Scientist: How does a small protein hold on to a surface that mixes charged side chains, which favor water, with nonpolar patches, which favor burial? That is the problem posed by mitochondrial succinate dehydrogenase assembly factor 2 from Schizosaccharomyces pombe.

The target sequence is: EHTKGDLKRVNRSYETRDAMLARLKYQSRKRGILETDLLLSNFAKDQIDKYPVSLLREYDQLLDEPDWDILYWCSGEREAPEKWKSSQVFKELSKYCRSQRNHTLRMPELF

The starting 65-residue minibinder is: GKKYYLFDARKDKNGRVILDYILDKNDRILEFSSLSDAKSYLKEYIKEHGEKYRSKYKEYPIVEN

Co-folded model of the target and the binder:
């Protein structure tokens, strides 16, 4: 069936860890806002290869949030919702974000 | 070894790239161990199912893991 993105979204329930990892790394580079592209692509390159599926699913959910919300929450400029404050993935992304304030980020080479 | 996945990529209204898996006839994720096999399948997929681009971003990335 060619017609419905919603049906293809349901099919993600059969997604293997390796497929999910590949998709998440690619999506992290394709956000559309340069600052988010740089943060998420570098975070994904450095941090998520060893995540169990449960953390990859958390990261997948985080990527559904609006880019500006992710940036404001990770920088500490706005308080994150309780869902994200208790999330191990969000804690790690926030830590990564703060560590990068003192460094210049570059878009990672494709892998 | 390396694995390859095929996607049908588009942009949503906010400019975010949306990836949908290209699935087999049983609605399962296609996985290839060879880039050449992935490319061959994608070529036939586009020939059979591809749309002419009329306005917006449309890609069929092959993503390696």
């Amino acid at each position: 069936e060619h017609t419905k993105g919603d049906l293809k979204r349901v099919n993600r329930s059969y997604e293997t860890r390796d497929a999910m990892l590949a998709r998440l790394k690619y999506q992290s580079r394709k956000r559309g806002i340069l600052e988010t592209d740089l943060l998420l692509s570098n975070f994904a390159k450095d941090q998520i290869d060893k995540y169990p599926v449960s953390l990859l699913r958390e990261y997948d959910q985080l990527l559904d949030e609006p880019d500006w919300d992710i940036l404001y929450w990770c920088s500490g400029e706005r308080e994150a919702p309780e869902k994200w404050k208790s999330s191990q993935v969000f804690k790690e992304l926030s830590k990564y974000c703060r560590s990068q304030r003192n460094h210049t980020l570059r878009m990672p080479e494709l892998f | 070894g390396k694995k390859y996945y095929l996607f049908d990529a588009r942009k949503d209204k906010n400019g975010r790239v949306i990836l949908d898996y290209i699935l087999d006839k049983n609605d399962r994720i296609l996985e290839f161990s060879s880039l050449s096999d992935a490319k061959s399948y994608l070529k036939e997929y586009i020939k059979e199912h591809g749309e002419k681009y009329r306005s917006k971003y449309k890609e069929y990335p092959i993503v390696e893991n």

Colleague: The structures and changes in binding here are all computed, not measured. Initially, binder Tyr5, Phe7, Leu19 and Val63 lie along a target helix bearing Ala19, Ala22, Arg23 and Tyr26, while binder Arg16 forms a salt bridge with target Asp67.

Scientist: With that start as the current lead, does swapping in p.Arg10Lys and p.Lys56Tyr improve binding?

Colleague: No, predicted binding declines. Binder Arg10 grazes target Gly5, whereas neither new residue finds a lasting partner. Binder Arg16 also loses hydrogen bonds to the target backbone, though the local contacts don't explain why.

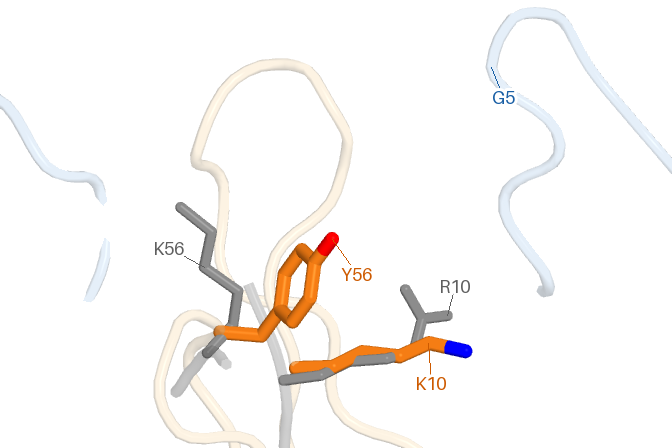
The p.Arg10Lys and p.Lys56Tyr swaps with target Gly5, showing old side chains in gray, new ones in orange and the target in blue. Dashes in these pictures mark polar contacts in a single prediction; a bond that most other predictions lack is treated as absent in the text.

Scientist: Would a design with p.Ile29Tyr and p.Asn65His lose grip?

Colleague: Yes, its modelled grip loosens. Binder Ile29 originally rests on target Glu15, and binder Asn65 hydrogen-bonds to target Asp18's backbone. The larger rings may fit poorly, but this design cannot be placed reliably.

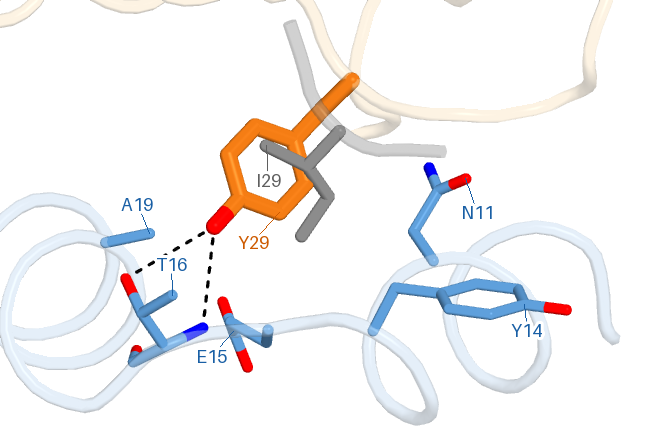
The p.Ile29Tyr swap near target Tyr14, Glu15 and Ala19.

Scientist: Would ordering p.His49Gln with p.Val63Met give me a better binder?

Colleague: No, the prediction is an equivalent one. Methionine keeps valine's contacts with target Ala22 and Tyr26 and adds Lys25 and Leu110, without evident benefit. Binder position 49 stays unengaged.

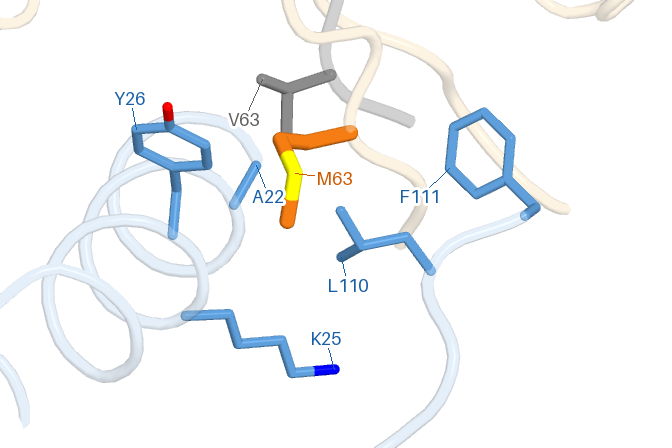
The p.Val63Met swap among target Ala22, Lys25, Tyr26 and Leu110.

Scientist: Does p.Tyr5Ser with p.Val63Met improve on the current lead?

Colleague: No, computed binding declines. Serine gives up tyrosine's packing against target Asp18, Ala19 and Ala22, and the binder sits differently. Since binder Met63 is tolerated in the previous design, the missing ring is the likelier cause.

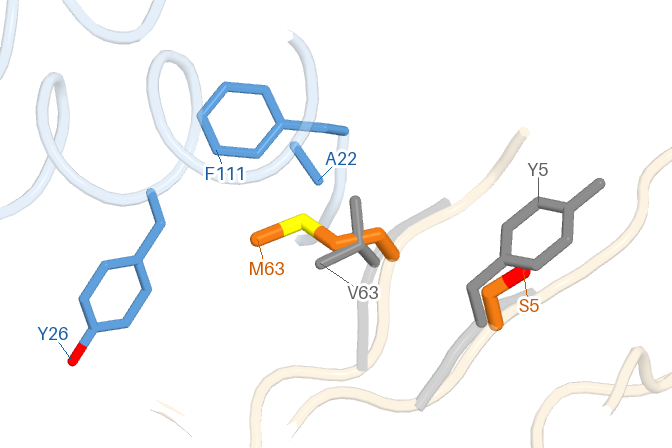
The p.Tyr5Ser and p.Val63Met swaps with target Ala22, Tyr26 and Phe111, the old binder overlaid on the new pose.

Scientist: Would p.Lys11Val with p.Asn26Asp loosen the grip?

Colleague: No, the predicted grip stays about the same. Neither position holds the target steadily, before or after.

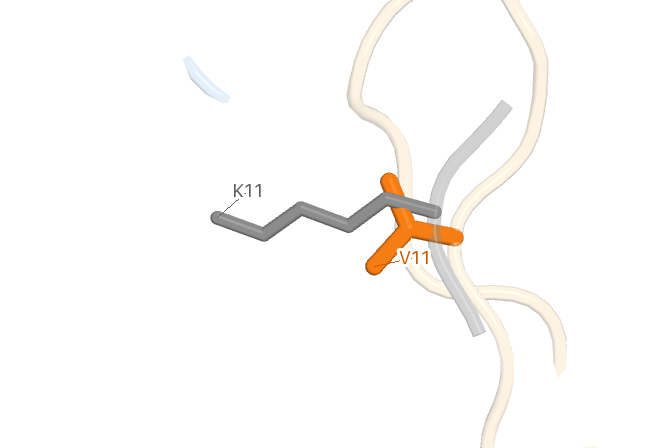
The p.Lys11Val swap, with no target residue close enough to draw.

Scientist: Would p.Glu64Gln alone give me a better binder?

Colleague: Yes, a far better one is predicted, and it becomes the current lead. Glutamate only brushes target Ala22 and Phe111. With glutamine the binder shifts, and this residue packs against target Phe111 and makes a backbone-to-backbone hydrogen bond with Leu110. A neutral amide probably costs less to bury beside those nonpolar residues than a carboxylate.

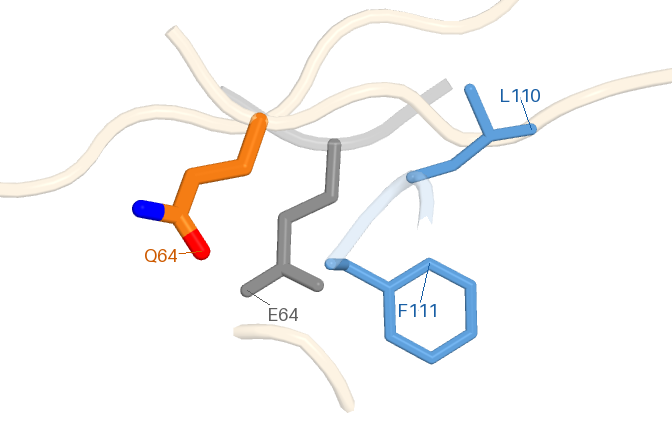
The p.Glu64Gln swap beside target Leu110 and Phe111.

Scientist: Does adding p.Tyr5Phe and p.Ile29Val improve binding?

Colleague: No, modelled binding is on a par. Phenylalanine covers the same target residues as tyrosine, suggesting the hydroxyl is dispensable. The shorter valine gives up isoleucine's packing against target Glu15 and Ala19.

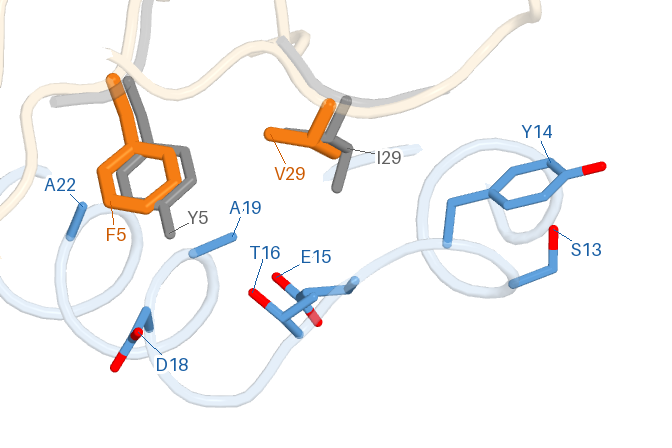
The p.Tyr5Phe and p.Ile29Val swaps near target Glu15, Asp18, Ala19 and Ala22.

Scientist: Would p.Tyr5Phe with p.Asp27Glu lose grip?

Colleague: No, the expected grip is much the same. The ring again keeps its contacts, while binder position 27 goes from unengaged to skimming target Tyr14.

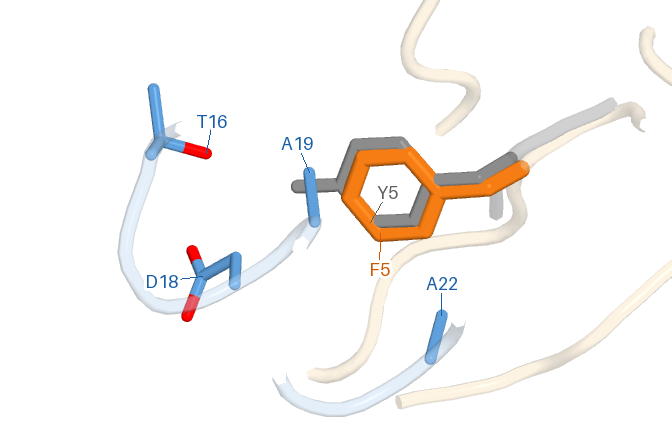
The p.Tyr5Phe swap with target Thr16, Asp18, Ala19 and Ala22.

Scientist: Would ordering p.Val17Thr with p.Tyr21Asn get me a better binder?

Colleague: Yes, slightly better by prediction, and both swaps carry forward. Where valine hardly reaches target Lys30, threonine packs against it and pairs backbones with it. Asparagine gives up tyrosine's packing against target Glu15, Ala19 and Arg23, but hydrogen-bonds to Arg12 and Glu15. Small polar groups may suit these charged surroundings, though neither swap can take sole credit.

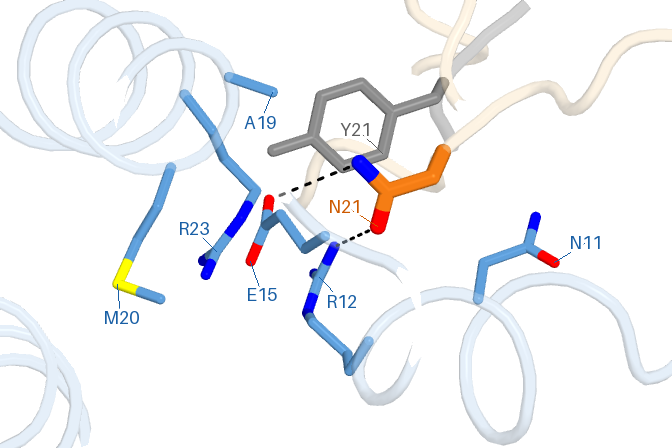
The p.Tyr21Asn swap among target Arg12, Glu15, Ala19 and Arg23.

Scientist: Against that lead, does p.Tyr5Phe with p.Lys56Ile improve binding?

Colleague: No, predicted binding is level. Phenylalanine preserves the ring's packing, and isoleucine, replacing an unengaged lysine, only grazes target Thr3.

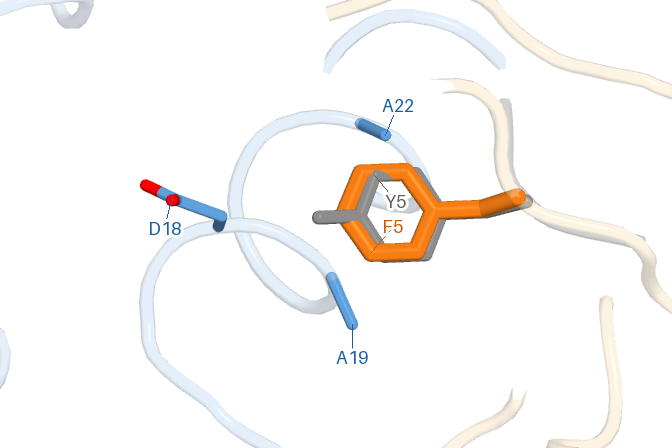
The p.Tyr5Phe swap beside target Asp18, Ala19 and Ala22.

Scientist: Would p.Ile22Ala with p.Leu23Ser weaken the grip?

Colleague: No, the computed grip holds about steady. Binder position 23 trades target Tyr14 for Val10, which the new alanine also brushes. A salt bridge from binder Asp20 to target Arg9 may offset the lost packing.

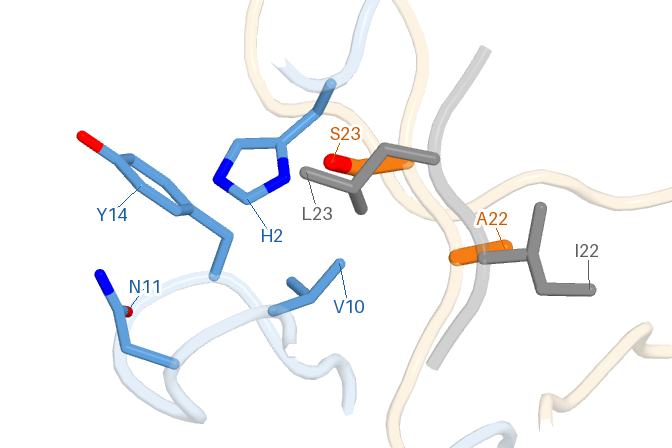
The p.Ile22Ala and p.Leu23Ser swaps near target Val10 and Tyr14.

Scientist: Would p.Asp8Ala with p.Lys56Ile make a better binder?

Colleague: Yes, it is predicted to be better, and becomes the current lead. Neither old residue has a steady target partner; alanine merely skims target Thr3, and the new isoleucine stays unengaged. Binder Ile29 gains packing against target Thr16, but the contacts don't clearly explain the gain or assign it to either swap.

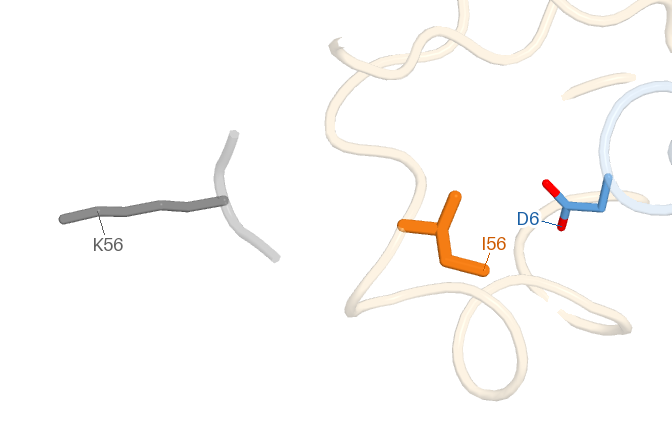
The p.Lys56Ile swap with target Asp6, the old binder overlaid on the new pose.

Scientist: Does binding improve with p.Asp24Leu and p.Lys25Arg?

Colleague: No, predicted binding falls sharply. Leucine settles against target His2 and Tyr14, where aspartate made only glancing contacts, and arginine brushes His2. But the binder shifts, parting its Phe7 from target Ala22 and its Arg16 from some target partners. The new loop contacts may come at the expense of established ones.

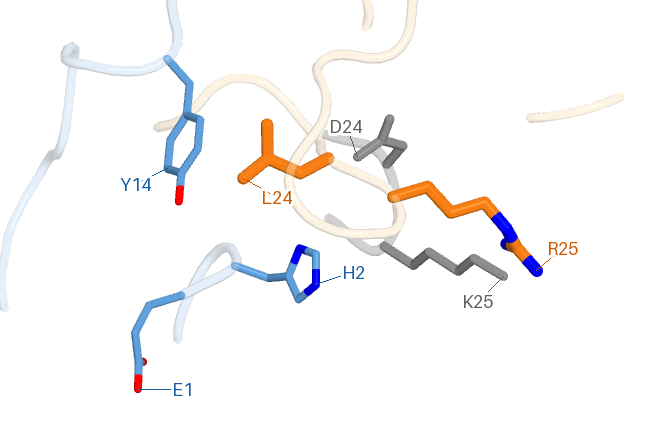
The p.Asp24Leu and p.Lys25Arg swaps near target Glu1, His2 and Tyr14.

Scientist: Would p.Asp27Glu alone lose grip?

Colleague: No, the modelled grip is about unchanged. In this lead, aspartate hydrogen-bonds to target His2, while the longer glutamate just grazes Tyr14. Binder Lys13 bonds to that histidine instead, perhaps compensating.

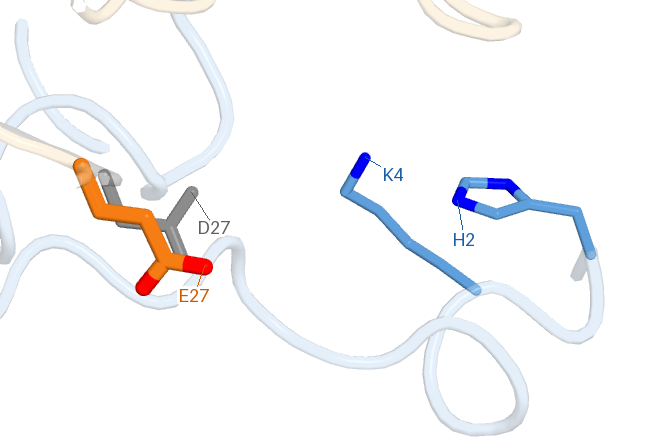
The p.Asp27Glu swap near target His2 and Lys4.

Scientist: Would ordering p.Lys25Tyr with p.Pro61Ile give me a better binder?

Colleague: No, a worse one is expected. Tyrosine gains packing and a hydrogen bond with target His2, and isoleucine, like proline, lies against target Tyr26. However, binder Glu59 loses its hydrogen bond to that Tyr26, and binder Phe7 leaves target Ala22. Proline's rigidity may help position its loop.

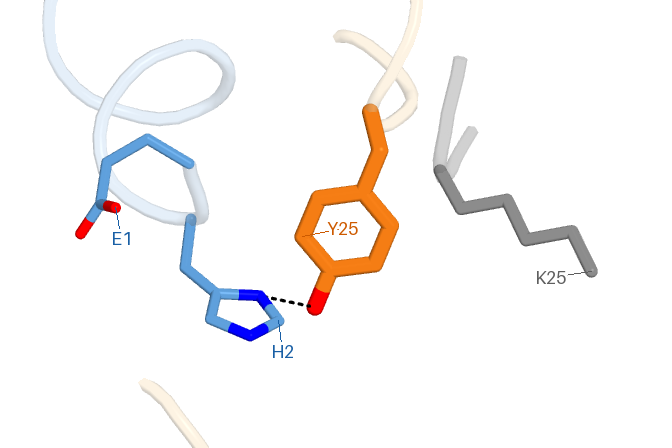
The p.Lys25Tyr swap beside target Glu1 and His2.

Scientist: Does p.Asn21Ser with p.Pro61Ile improve on the current lead?

Colleague: No, computed binding declines. In this lead, binder Asn21 hydrogen-bonds to target Arg12, Tyr14 and the Lys4 backbone; serine keeps only the packing against Tyr14, perhaps being too short for that network. Binder Glu59 again loses its bond, so either swap could be responsible.

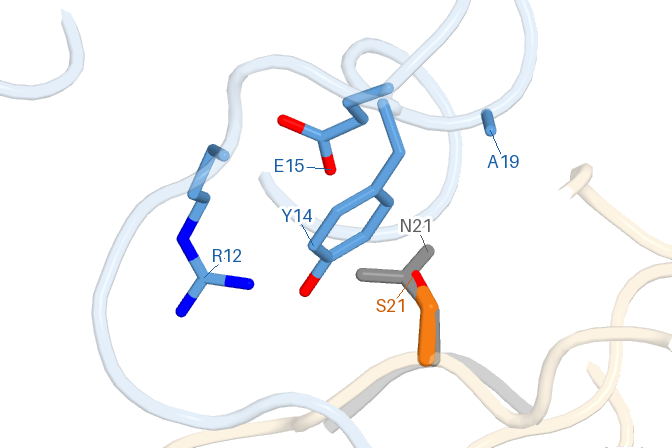
The p.Asn21Ser swap among target Arg12, Tyr14, Glu15 and Ala19.

Scientist: Would p.Arg10Lys with p.Ser36Asp loosen the grip?

Colleague: Yes, the predicted grip loosens. Arginine's light touch on target Gly5 and Asp6 disappears, and binder position 36 stays unengaged. As in the earlier Lys10 design, binder Arg16 loses bonds to the target backbone, suggesting an indirect effect.

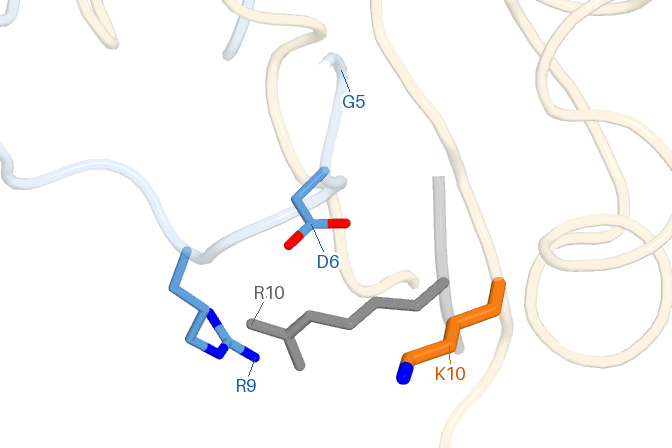
The p.Arg10Lys swap near target Gly5, Asp6 and Arg9.

Scientist: Would p.Ile29Val with p.Ile56Gly give me a better binder?

Colleague: No, a far worse one is predicted. Binder Ile29 now nestles against target Tyr14, Glu15, Thr16 and Ala19, whereas valine only skims Val10 and Ala19. Binder position 56 has no steady contact either way, but glycine may destabilize its helix. Valine is tolerated in an earlier design, so it cannot simply take the blame.

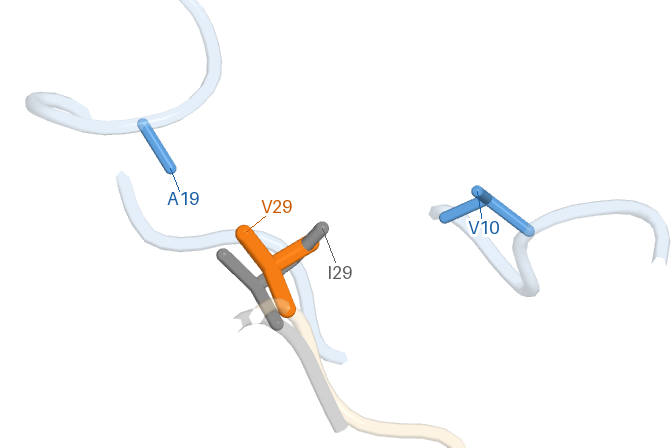
The p.Ile29Val swap with target Val10 and Ala19, the old binder overlaid on the new pose.

Scientist: Does p.Thr17Val with p.Pro61Ile improve binding?

Colleague: No, modelled binding slips slightly. Valine keeps threonine's contacts with target Lys30, and isoleucine stays on target Tyr26. As in every Ile61 design, binder Phe7 and Glu59 each lose a contact, which casts suspicion on removing proline without isolating it.

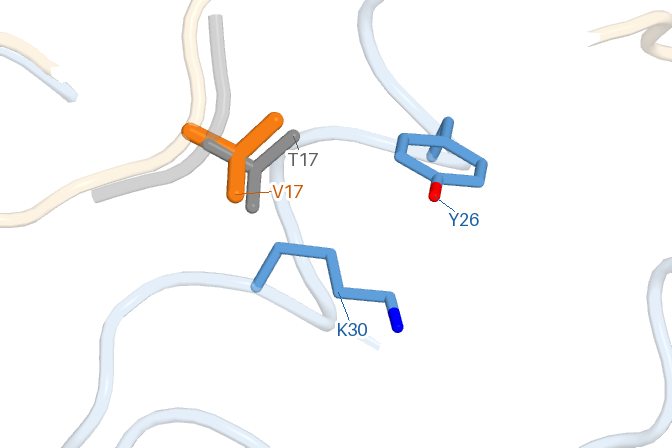
The p.Thr17Val swap beside target Tyr26 and Lys30.

Scientist: Which design is best overall?

Colleague: The one carrying p.Asp8Ala, p.Val17Thr, p.Tyr21Asn, p.Lys56Ile and p.Glu64Gln. It is predicted to bind far better than the start, with a confidently modelled interface.

Its sequence is: GKKYYLFAARKDKNGRTILDNILDKNDRILEFSSLSDAKSYLKEYIKEHGEKYRSIYKEYPIVQN

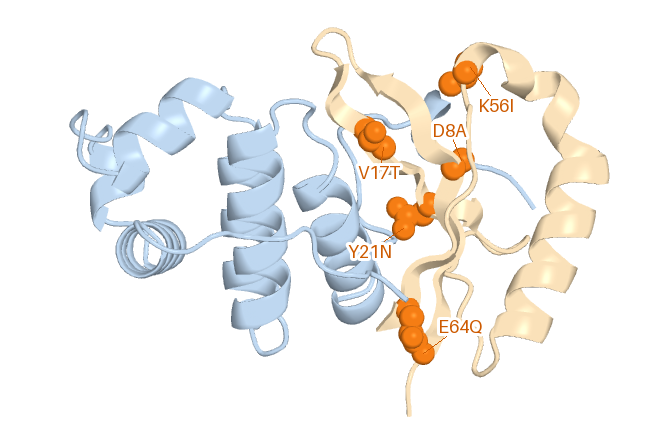
The whole final complex, with the target pale blue, the binder pale orange and side chains that differ from the start as orange spheres.

Scientist: So what does this target want from a binder?

Colleague: The predictions favor nonpolar cover for the target helix from Ala19 to Tyr26: an aromatic ring at binder position 5, either tyrosine or phenylalanine, supported by Phe7, Leu19, Pro61 and Val63. The clearest single preference is neutral glutamine over glutamate at binder position 64.

Around that patch, they favor binder Arg16 bridging to target Asp67, binder Thr17 pairing backbones with target Lys30, and binder Asn21 and Ile29 supplying hydrogen bonds and nonpolar bulk around target Tyr14.

On the evidence of paired swaps, they disfavor serine at binder position 5 or 21, lysine at 10, glycine at 56 and isoleucine at 61. They also warn against bulky additions at binder positions 24 and 25, where new contacts accompany losses elsewhere.